# Nanobody variants against a CpXC domain-containing protein

This site on a CpXC domain-containing protein from Bacteroidota poses a mixed chemical problem. Its strands are largely nonpolar, while its loops mix hydrophobic, polar and charged residues. A binder must cover the greasy surface while compensating any polar groups it cuts off from water.

Target sequence: MKNNFICPRCKGYLNVGDYIILAADTEHKDAGLILLSPELGNYSVKTNSEFEIRAGEKYDFFCPVCQEKLATDVHDNLSRILMIDNNNNQYEILFSKIAGEKSTYKIIGESLEIYGDNKSNYMDFINLSNFK

Starting nanobody sequence: QVQLQESGGGLVQPGGSLRLSCAASGFTLSSRDMIWVRQAPEKGLEWVSTILGPDGSTYYKDSVKGRFTVSRDNAKNTLYLQMNSLKPEDAAQYYCATPTSGLPHLLYRGQGTQVTVSS

In silico complex, binder last:
Amino acid sequence: MKNNFICPRCKGYLNVGDYIILAADTEHKDAGLILLSPELGNYSVKTNSEFEIRAGEKYDFFCPVCQEKLATDVHDNLSRILMIDNNNNQYEILFSKIAGEKSTYKIIGESLEIYGDNKSNYMDFINLSNFK
Amino acid sequence: QVQLQESGGGLVQPGGSLRLSCAASGFTLSSRDMIWVRQAPEKGLEWVSTILGPDGSTYYKDSVKGRFTVSRDNAKNTLYLQMNSLKPEDAAQYYCATPTSGLPHLLYRGQGTQVTVSS
């Protein structure tokens, strides 16, 4: 059973095979598709061979269907998508836009699950937003 | 100017096949990541398949994997979606698109092409 990932605006499914597909724009105005693992805490990424992932670079992520920027008010370095589990619970998934930064937050109501080696990087911002 | 023109849709019986075309102009198709998306009346937009730029790696939505094949003919600058074993749930307006730098990032061109599956 797989979790479904959807765009917060258009509710379009982002799952394609064993991946989540997002459109990405780099700081140097190159654009492409980025394929992410749907397994939270798995930071493997696939792109085409000419779309270079540069560690430390900040990417803007967009829904590849409706073109909405996948942003959040929590922090500029985080993107936001939604996840639907097998019980039809809807979570906010916040994840780092910084290549190589392993920070992921799964949020439903006041519940928080955190993933990745850099998970402490945004905790202050998450805690403030989650309890306001 | 970047343009995409979808064609090849039509009416087909369940189990039938169609090949959609997406003719590109204003850019080299093989240098770009390309996507197929669809929209059915009772569903939002759906990602169907993608082919990554120069290396040509392909990826599919689970429900179409094994039935649909995305490909391209670089000489004709054209993207294809071969759809086999069509089901009623595949009926939709189909669009091709490519990410572009700037705002907005995603490019939909043309009117799309309608696929209808009925007995």
């Amino acid at each position: 059973m797989k979790n479904n990932f959807i765009c917060p605006r258009c509710k379009g499914y982002l799952n394609v095979g064993d991946y989540i597909i997002l459109a990405a724009d780099t700081e140097h105005k190159d654009a492409g598709l980025i394929l992410l693992s749907p397994e939270l805490g798995n930071y493997s990424v696939k792109t085409n061979s000419e779309f270079e992932i540069r560690a430390g670079e900040k990417y803007d992520f967009f829904c590849p269907v409706c073109q909405e920027k996948l942003a959040t008010d929590v922090h500029d370095n985080l993107s936001r998508i939604l996840m639907i589990d097998n019980n039809n619970n809807q979570y906010e998934i916040l994840f780092s836009k910084i290549a190589g930064e392993k920070s992921t937050y799964k949020i439903i109501g006041e519940s928080l699950e955190i993933y990745g080696d850099n998970k402490s990087n945004y905790m202050d911002f998450i805690n403030l937003s989650n309890f306001k | 100017q970047v343009q995409l023109q979808e064609s090849g849709g039509g009416l087909v019986q369940p189990g039938g096949s169609l090949r959609l075309s997406c003719a590109a102009s204003g850019f080299t198709l093989s240098s770009r990541d390309m996507i197929w998306v669809r929209q059915a009346p009772e569903k939002g937009l759906e990602w169907v398949s993608t082919i990554l730029g120069p290396d040509g790696s392909t990826y599919y939505k689970d429900s179409v994997k094994g039935r649909f094949t995305v490909s391209r003919d670089n000489a004709k600058n054209t993207l294809y979606l071969q759809m086999n074993s069509l089901k009623p749930e595949d009926a939709a307006q189909y669009y091709c698109a490519t990410p572009t730098s700037g705002l907005p990032h995603l490019l939909y061109r043309g009117q799309g092409t309608q696929v209808t599956v009925s007995s």

All structures and binding effects here were computed, and none was measured. Numbering is sequential along each chain and follows no antibody scheme. Each trial was compared with its parent, the best design up to that point.

## 1. L106G

The backbone of binder L106, in CDR3, hydrogen-bonded to target Q67. With L106G, the binder's predicted hold on the target was about the same, and the parent stayed. Glycine only grazed target F62, and a salt bridge from binder D62 to target K2 disappeared. The leucine side chain seemed to contribute little.

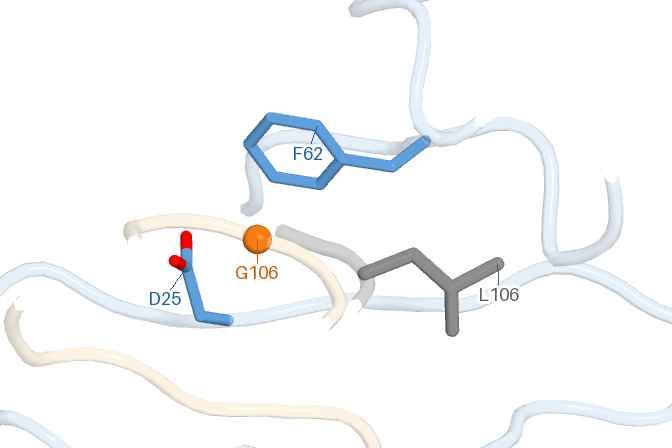
L106G with target D25 and F62, the old binder laid onto the new pose (old side chain gray, new orange, target residues blue). In every panel, a dashed line is a polar contact in that particular model; the description keeps to bonds found in a majority of the models.

## 2. D33I+Y59F

Binder D33, in CDR1, lay against target L33 and hydrogen-bonded to its backbone and to target N48. Binder Y59, in CDR2, touched target Y19, L35 and K46. The computed effect of D33I+Y59F on binding was a large reduction, and the pair was dropped. No reliable pose emerged. Isoleucine cannot supply aspartate's hydrogen bonds, a plausible cause, but the trial did not separate the mutations.

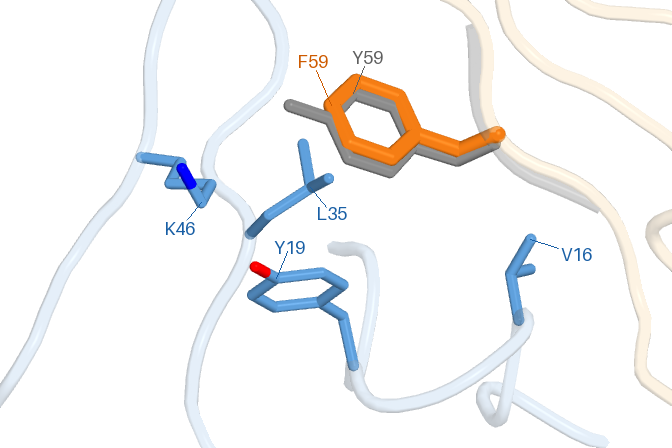
Y59F laid onto the parent's pose, with target V16, Y19, L35 and K46.

## 3. L106T

Threonine replaced binder L106, whose backbone bonded to target Q67. The prediction was that L106T left binding essentially unchanged, so it was not kept. Threonine only brushed Q67, while binder H105 gained a hydrogen bond to that residue, perhaps compensating.

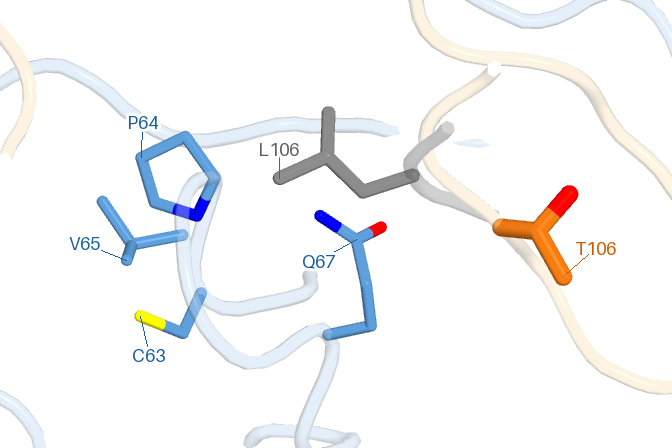
L106T with target C63, P64, V65 and Q67.

## 4. I35F

Binder I35, in CDR1, sat against target L33 and P64. With I35F, the modelled hold loosened sharply, and the parent was retained. The variant could not be placed with confidence. A rigid ring was probably too bulky for the space that isoleucine filled.

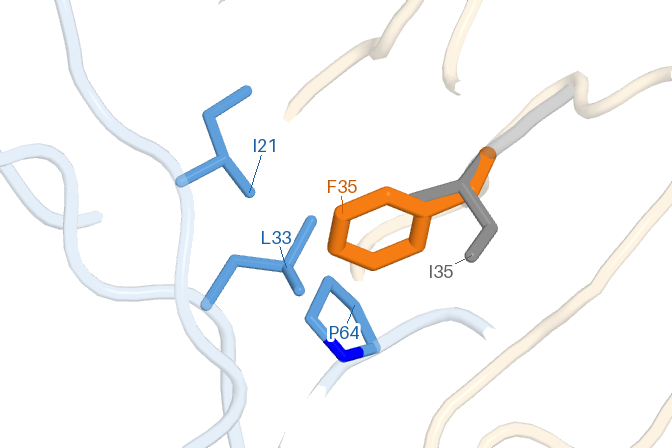
I35F laid onto the parent's pose, with target I21, L33 and P64.

## 5. L103D+L106G

In the binder's CDR3, L103 had no lasting target contact, and the L106 backbone bonded to target Q67. The predicted effect of L103D+L106G on binding was an improvement, and this variant became the parent.

D103 found no steady partner either, and G106 skimmed target A23 and F62. Elsewhere, binder L45 gained contact with target C66, and binder R109 hydrogen-bonded to the backbone of target V65. Since L106G alone had been neutral, the gain seemed to need L103D, by itself or together with glycine. The loop may have settled differently with an exposed leucine made polar.

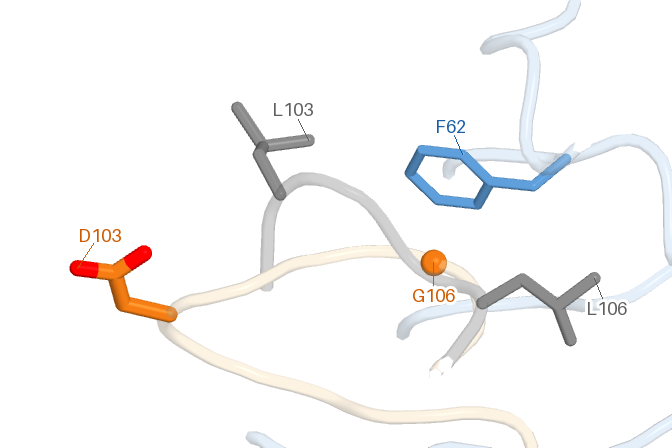
L103D+L106G with target F62, the old binder laid onto the new pose.

## 6. I35Y+P54K

Binder I35 touched target L33 and P64, while binder P54, in CDR2, rested on target N48 and E50. I35Y+P54K was expected to weaken binding greatly and was set aside. There was no dependable pose to inspect. Crowding by tyrosine, loss of proline's rigidity, or both could have been responsible.

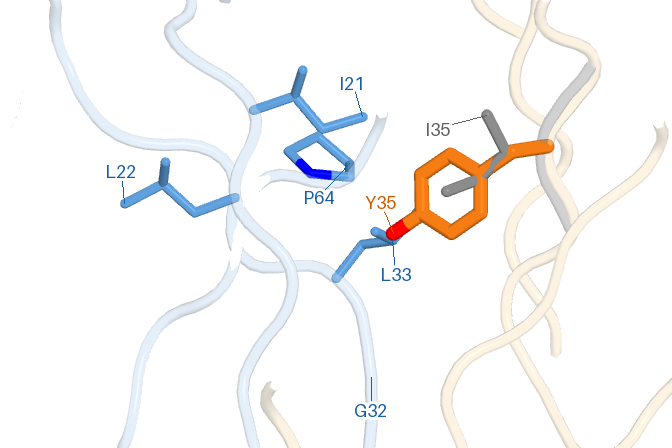
I35Y laid onto the parent's pose, with target I21, L22, G32, L33 and P64.

## 7. Y108L

Binder Y108, in CDR3, made only glancing contact with target Q67. With Y108L, the computed hold hardly changed, and the parent stood. Leucine had no steady target contact. The contacts that binder L45 and R109 had gained in trial 5 vanished, while binder L52 picked up target N48, suggesting that these interactions could be traded at little cost.

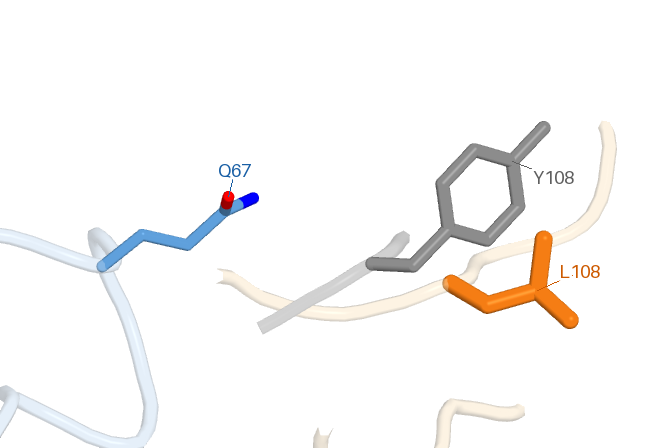
Y108L with target Q67.

## 8. D33F

Phenylalanine replaced binder D33, which hydrogen-bonded to target N48 and the target L33 backbone. Judged against the parent, the predicted effect of D33F on binding was a steep reduction, and it was discarded. No trustworthy pose was found. The ring added bulk and probably left the target's polar groups without a partner.

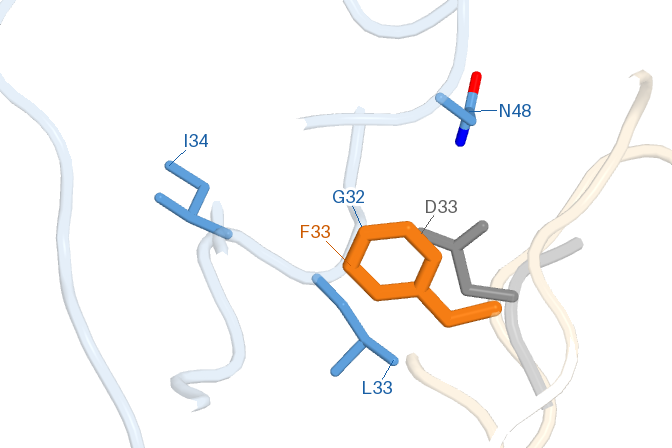
D33F laid onto the parent's pose, with target G32, L33, I34 and N48.

## 9. S57E

Binder S57, in CDR2, had no persistent contact with the target. The prediction was that S57E strengthened binding, and it was carried forward. Glutamate formed a salt bridge with target K46, although binder W47 and T50 lost contact with target I21 and L33, respectively. The longer side chain probably helped by reaching a lysine that serine had not engaged.

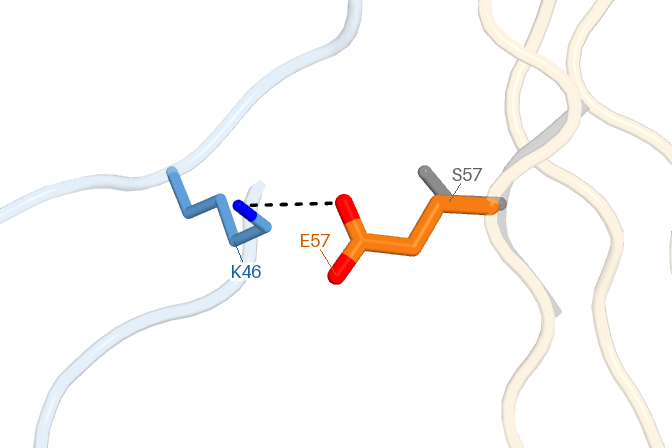
S57E with target K46.

## 10. I35Y

Tyrosine replaced binder I35, the neighbour of target L33 and P64, this time as a single mutation. With I35Y, the modelled hold loosened, so isoleucine stayed.

Tyrosine kept those neighbours and added a hydrogen bond to the target P64 backbone. However, binder L107 lost contact with P64, and binder S101 lost its hydrogen bond to target D25. Making room for the ring may have displaced CDR3, costing more than the new bond returned.

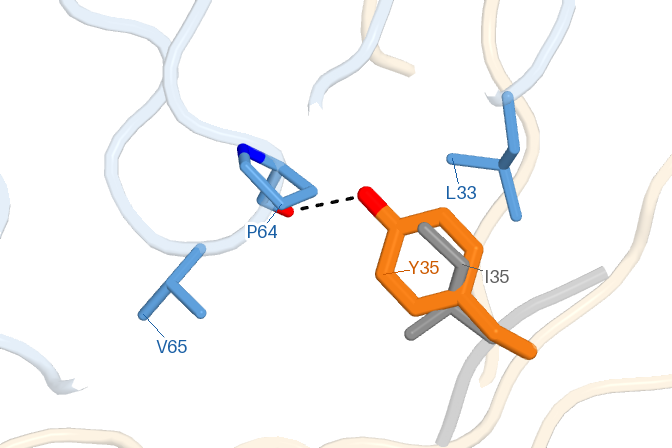
I35Y with target L33, P64 and V65.

## 11. T100R

Binder T100, in CDR3, lightly touched target D25 and A31. The computed effect of T100R on binding was an improvement, making this variant the parent.

Arginine touched the same residues just as lightly, so its own contacts did not explain the gain. Nearby, binder S101 gained a hydrogen bond to the target D30 backbone, and binder H105 and L107 met target Q67 and A23, respectively. Arginine may have adjusted the loop, or its charge may have suited the acidic target residues D25 and D30.

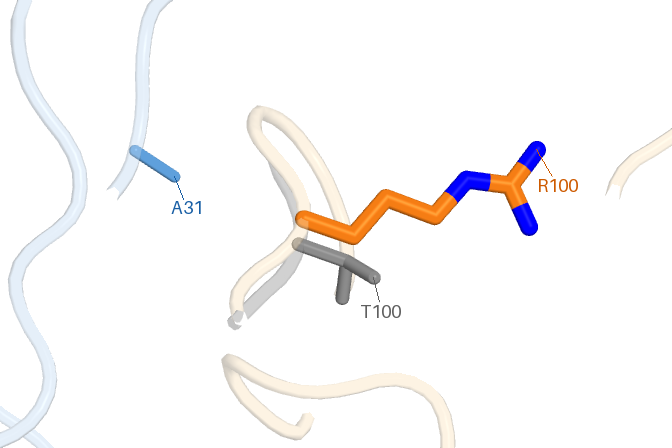
T100R with target A31.

## 12. R100S

Serine replaced binder R100, which grazed target D25 and A31. R100S was expected to weaken binding, and arginine was retained.

Serine made the same faint contacts, but the surrounding hydrogen bonds shifted. Binder S101 and G102 let go of target D25, and S101 switched from the backbone of target D30 to that of K29. A new bond from binder H105 to target D25 apparently did not compensate. This again suggested an indirect role for arginine.

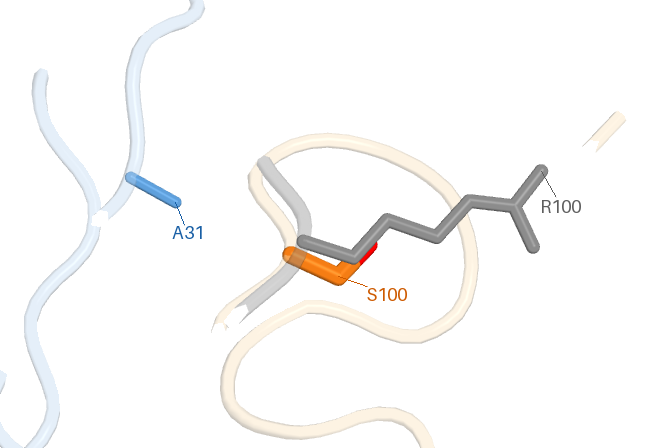
R100S with target A31.

## 13. E57W

Binder E57 formed a salt bridge with target K46. With E57W, the predicted hold was much the same, and glutamate stayed. Tryptophan lay against K46, and binder Y59 gained a hydrogen bond to that lysine. Lysine has a charged tip on a hydrocarbon stem, so engaging it seemed to matter more than pairing with its charge.

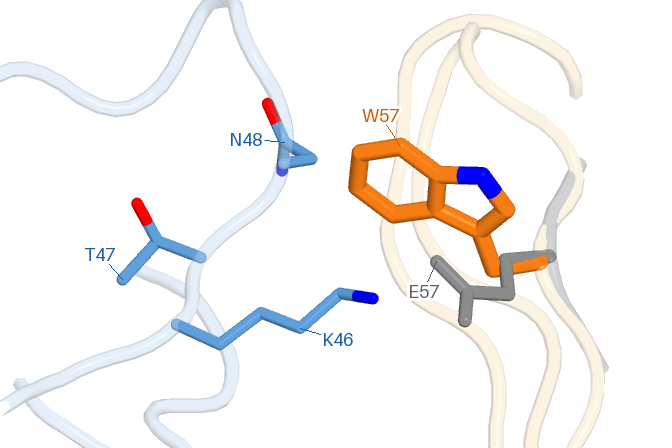
E57W with target K46, T47 and N48.

## 14. D33T

Threonine, small and polar, replaced binder D33, the hydrogen-bond partner of target N48 and the target L33 backbone. The modelled effect of D33T on binding was a large reduction, and the parent was kept. The pose was too uncertain to assign contacts. Polarity alone seemed insufficient, perhaps because a hydroxyl lacks the reach and charge of aspartate's carboxylate.

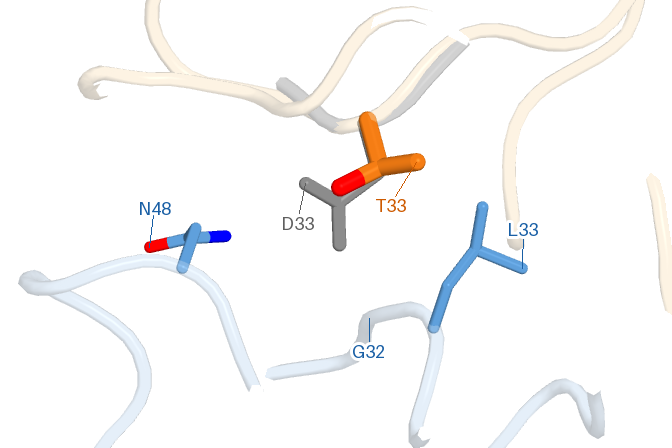
D33T laid onto the parent's pose, with target G32, L33 and N48.

## 15. D33L

Leucine, branched much like aspartate, replaced binder D33 beside target L33 and N48. The prediction was that D33L weakened binding severely, and it was not adopted. No pose could be relied on. A similar shape was apparently no substitute for the carboxylate's hydrogen bonds.

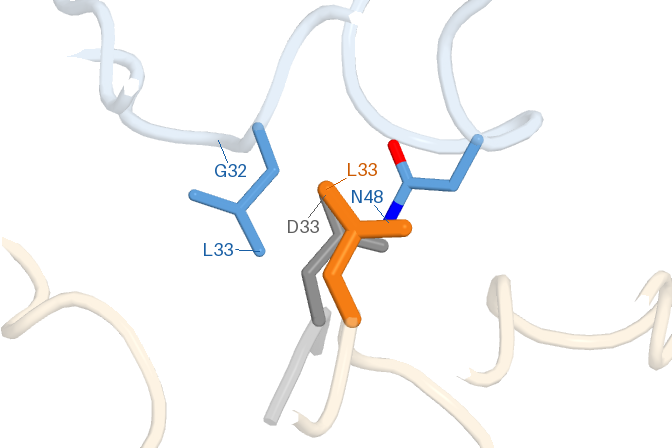
D33L with target G32, L33 and N48.

## The best design and what the target favors

The best design was that of trial 11, carrying S57E+T100R+L103D+L106G. Its predicted binding was far better than that of the starting nanobody, and its interface was modelled with confidence.

Final sequence: QVQLQESGGGLVQPGGSLRLSCAASGFTLSSRDMIWVRQAPEKGLEWVSTILGPDGETYYKDSVKGRFTVSRDNAKNTLYLQMNSLKPEDAAQYYCATPRSGDPHGLYRGQGTQVTVSS

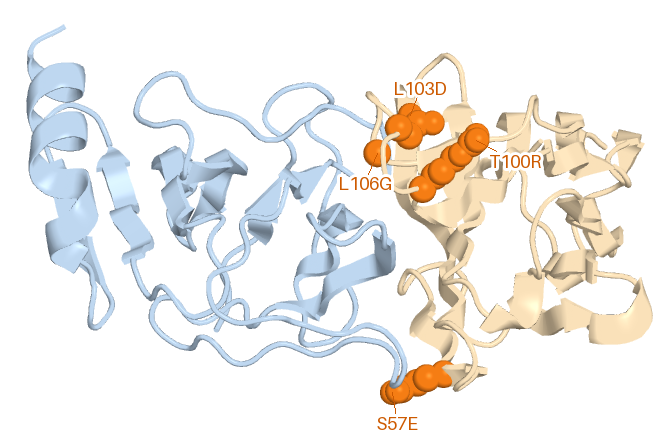
The whole final complex, with the target pale blue, the binder pale orange and the side chains that differ from the start as orange spheres.

Most clearly, the predictions favor aspartate at binder position 33, hydrogen-bonded to target N48 and the target L33 backbone, and a compact aliphatic residue, isoleucine, at position 35 against target P64. They also favor a side chain at binder position 57 that reaches target K46, with glutamate and tryptophan serving about equally.

In CDR3, they favor arginine at 100 over threonine or serine, and aspartate at 103, which was tested only alongside glycine at 106. Positions 106 and 108 tolerated the substitutions tried. The loop's modelled contacts came largely from their neighbours: binder S101 and G102 bonded to target D25, while binder P99 and L107 covered nonpolar surface. Outside the loop, binder V37, L45, W47 and Y59 added hydrophobic contact, although none of these supporting residues was varied alone.

The changes to avoid, according to the predictions, are nonpolar residues or threonine at binder position 33, and aromatic rings at 35, even one that brings an extra hydrogen bond.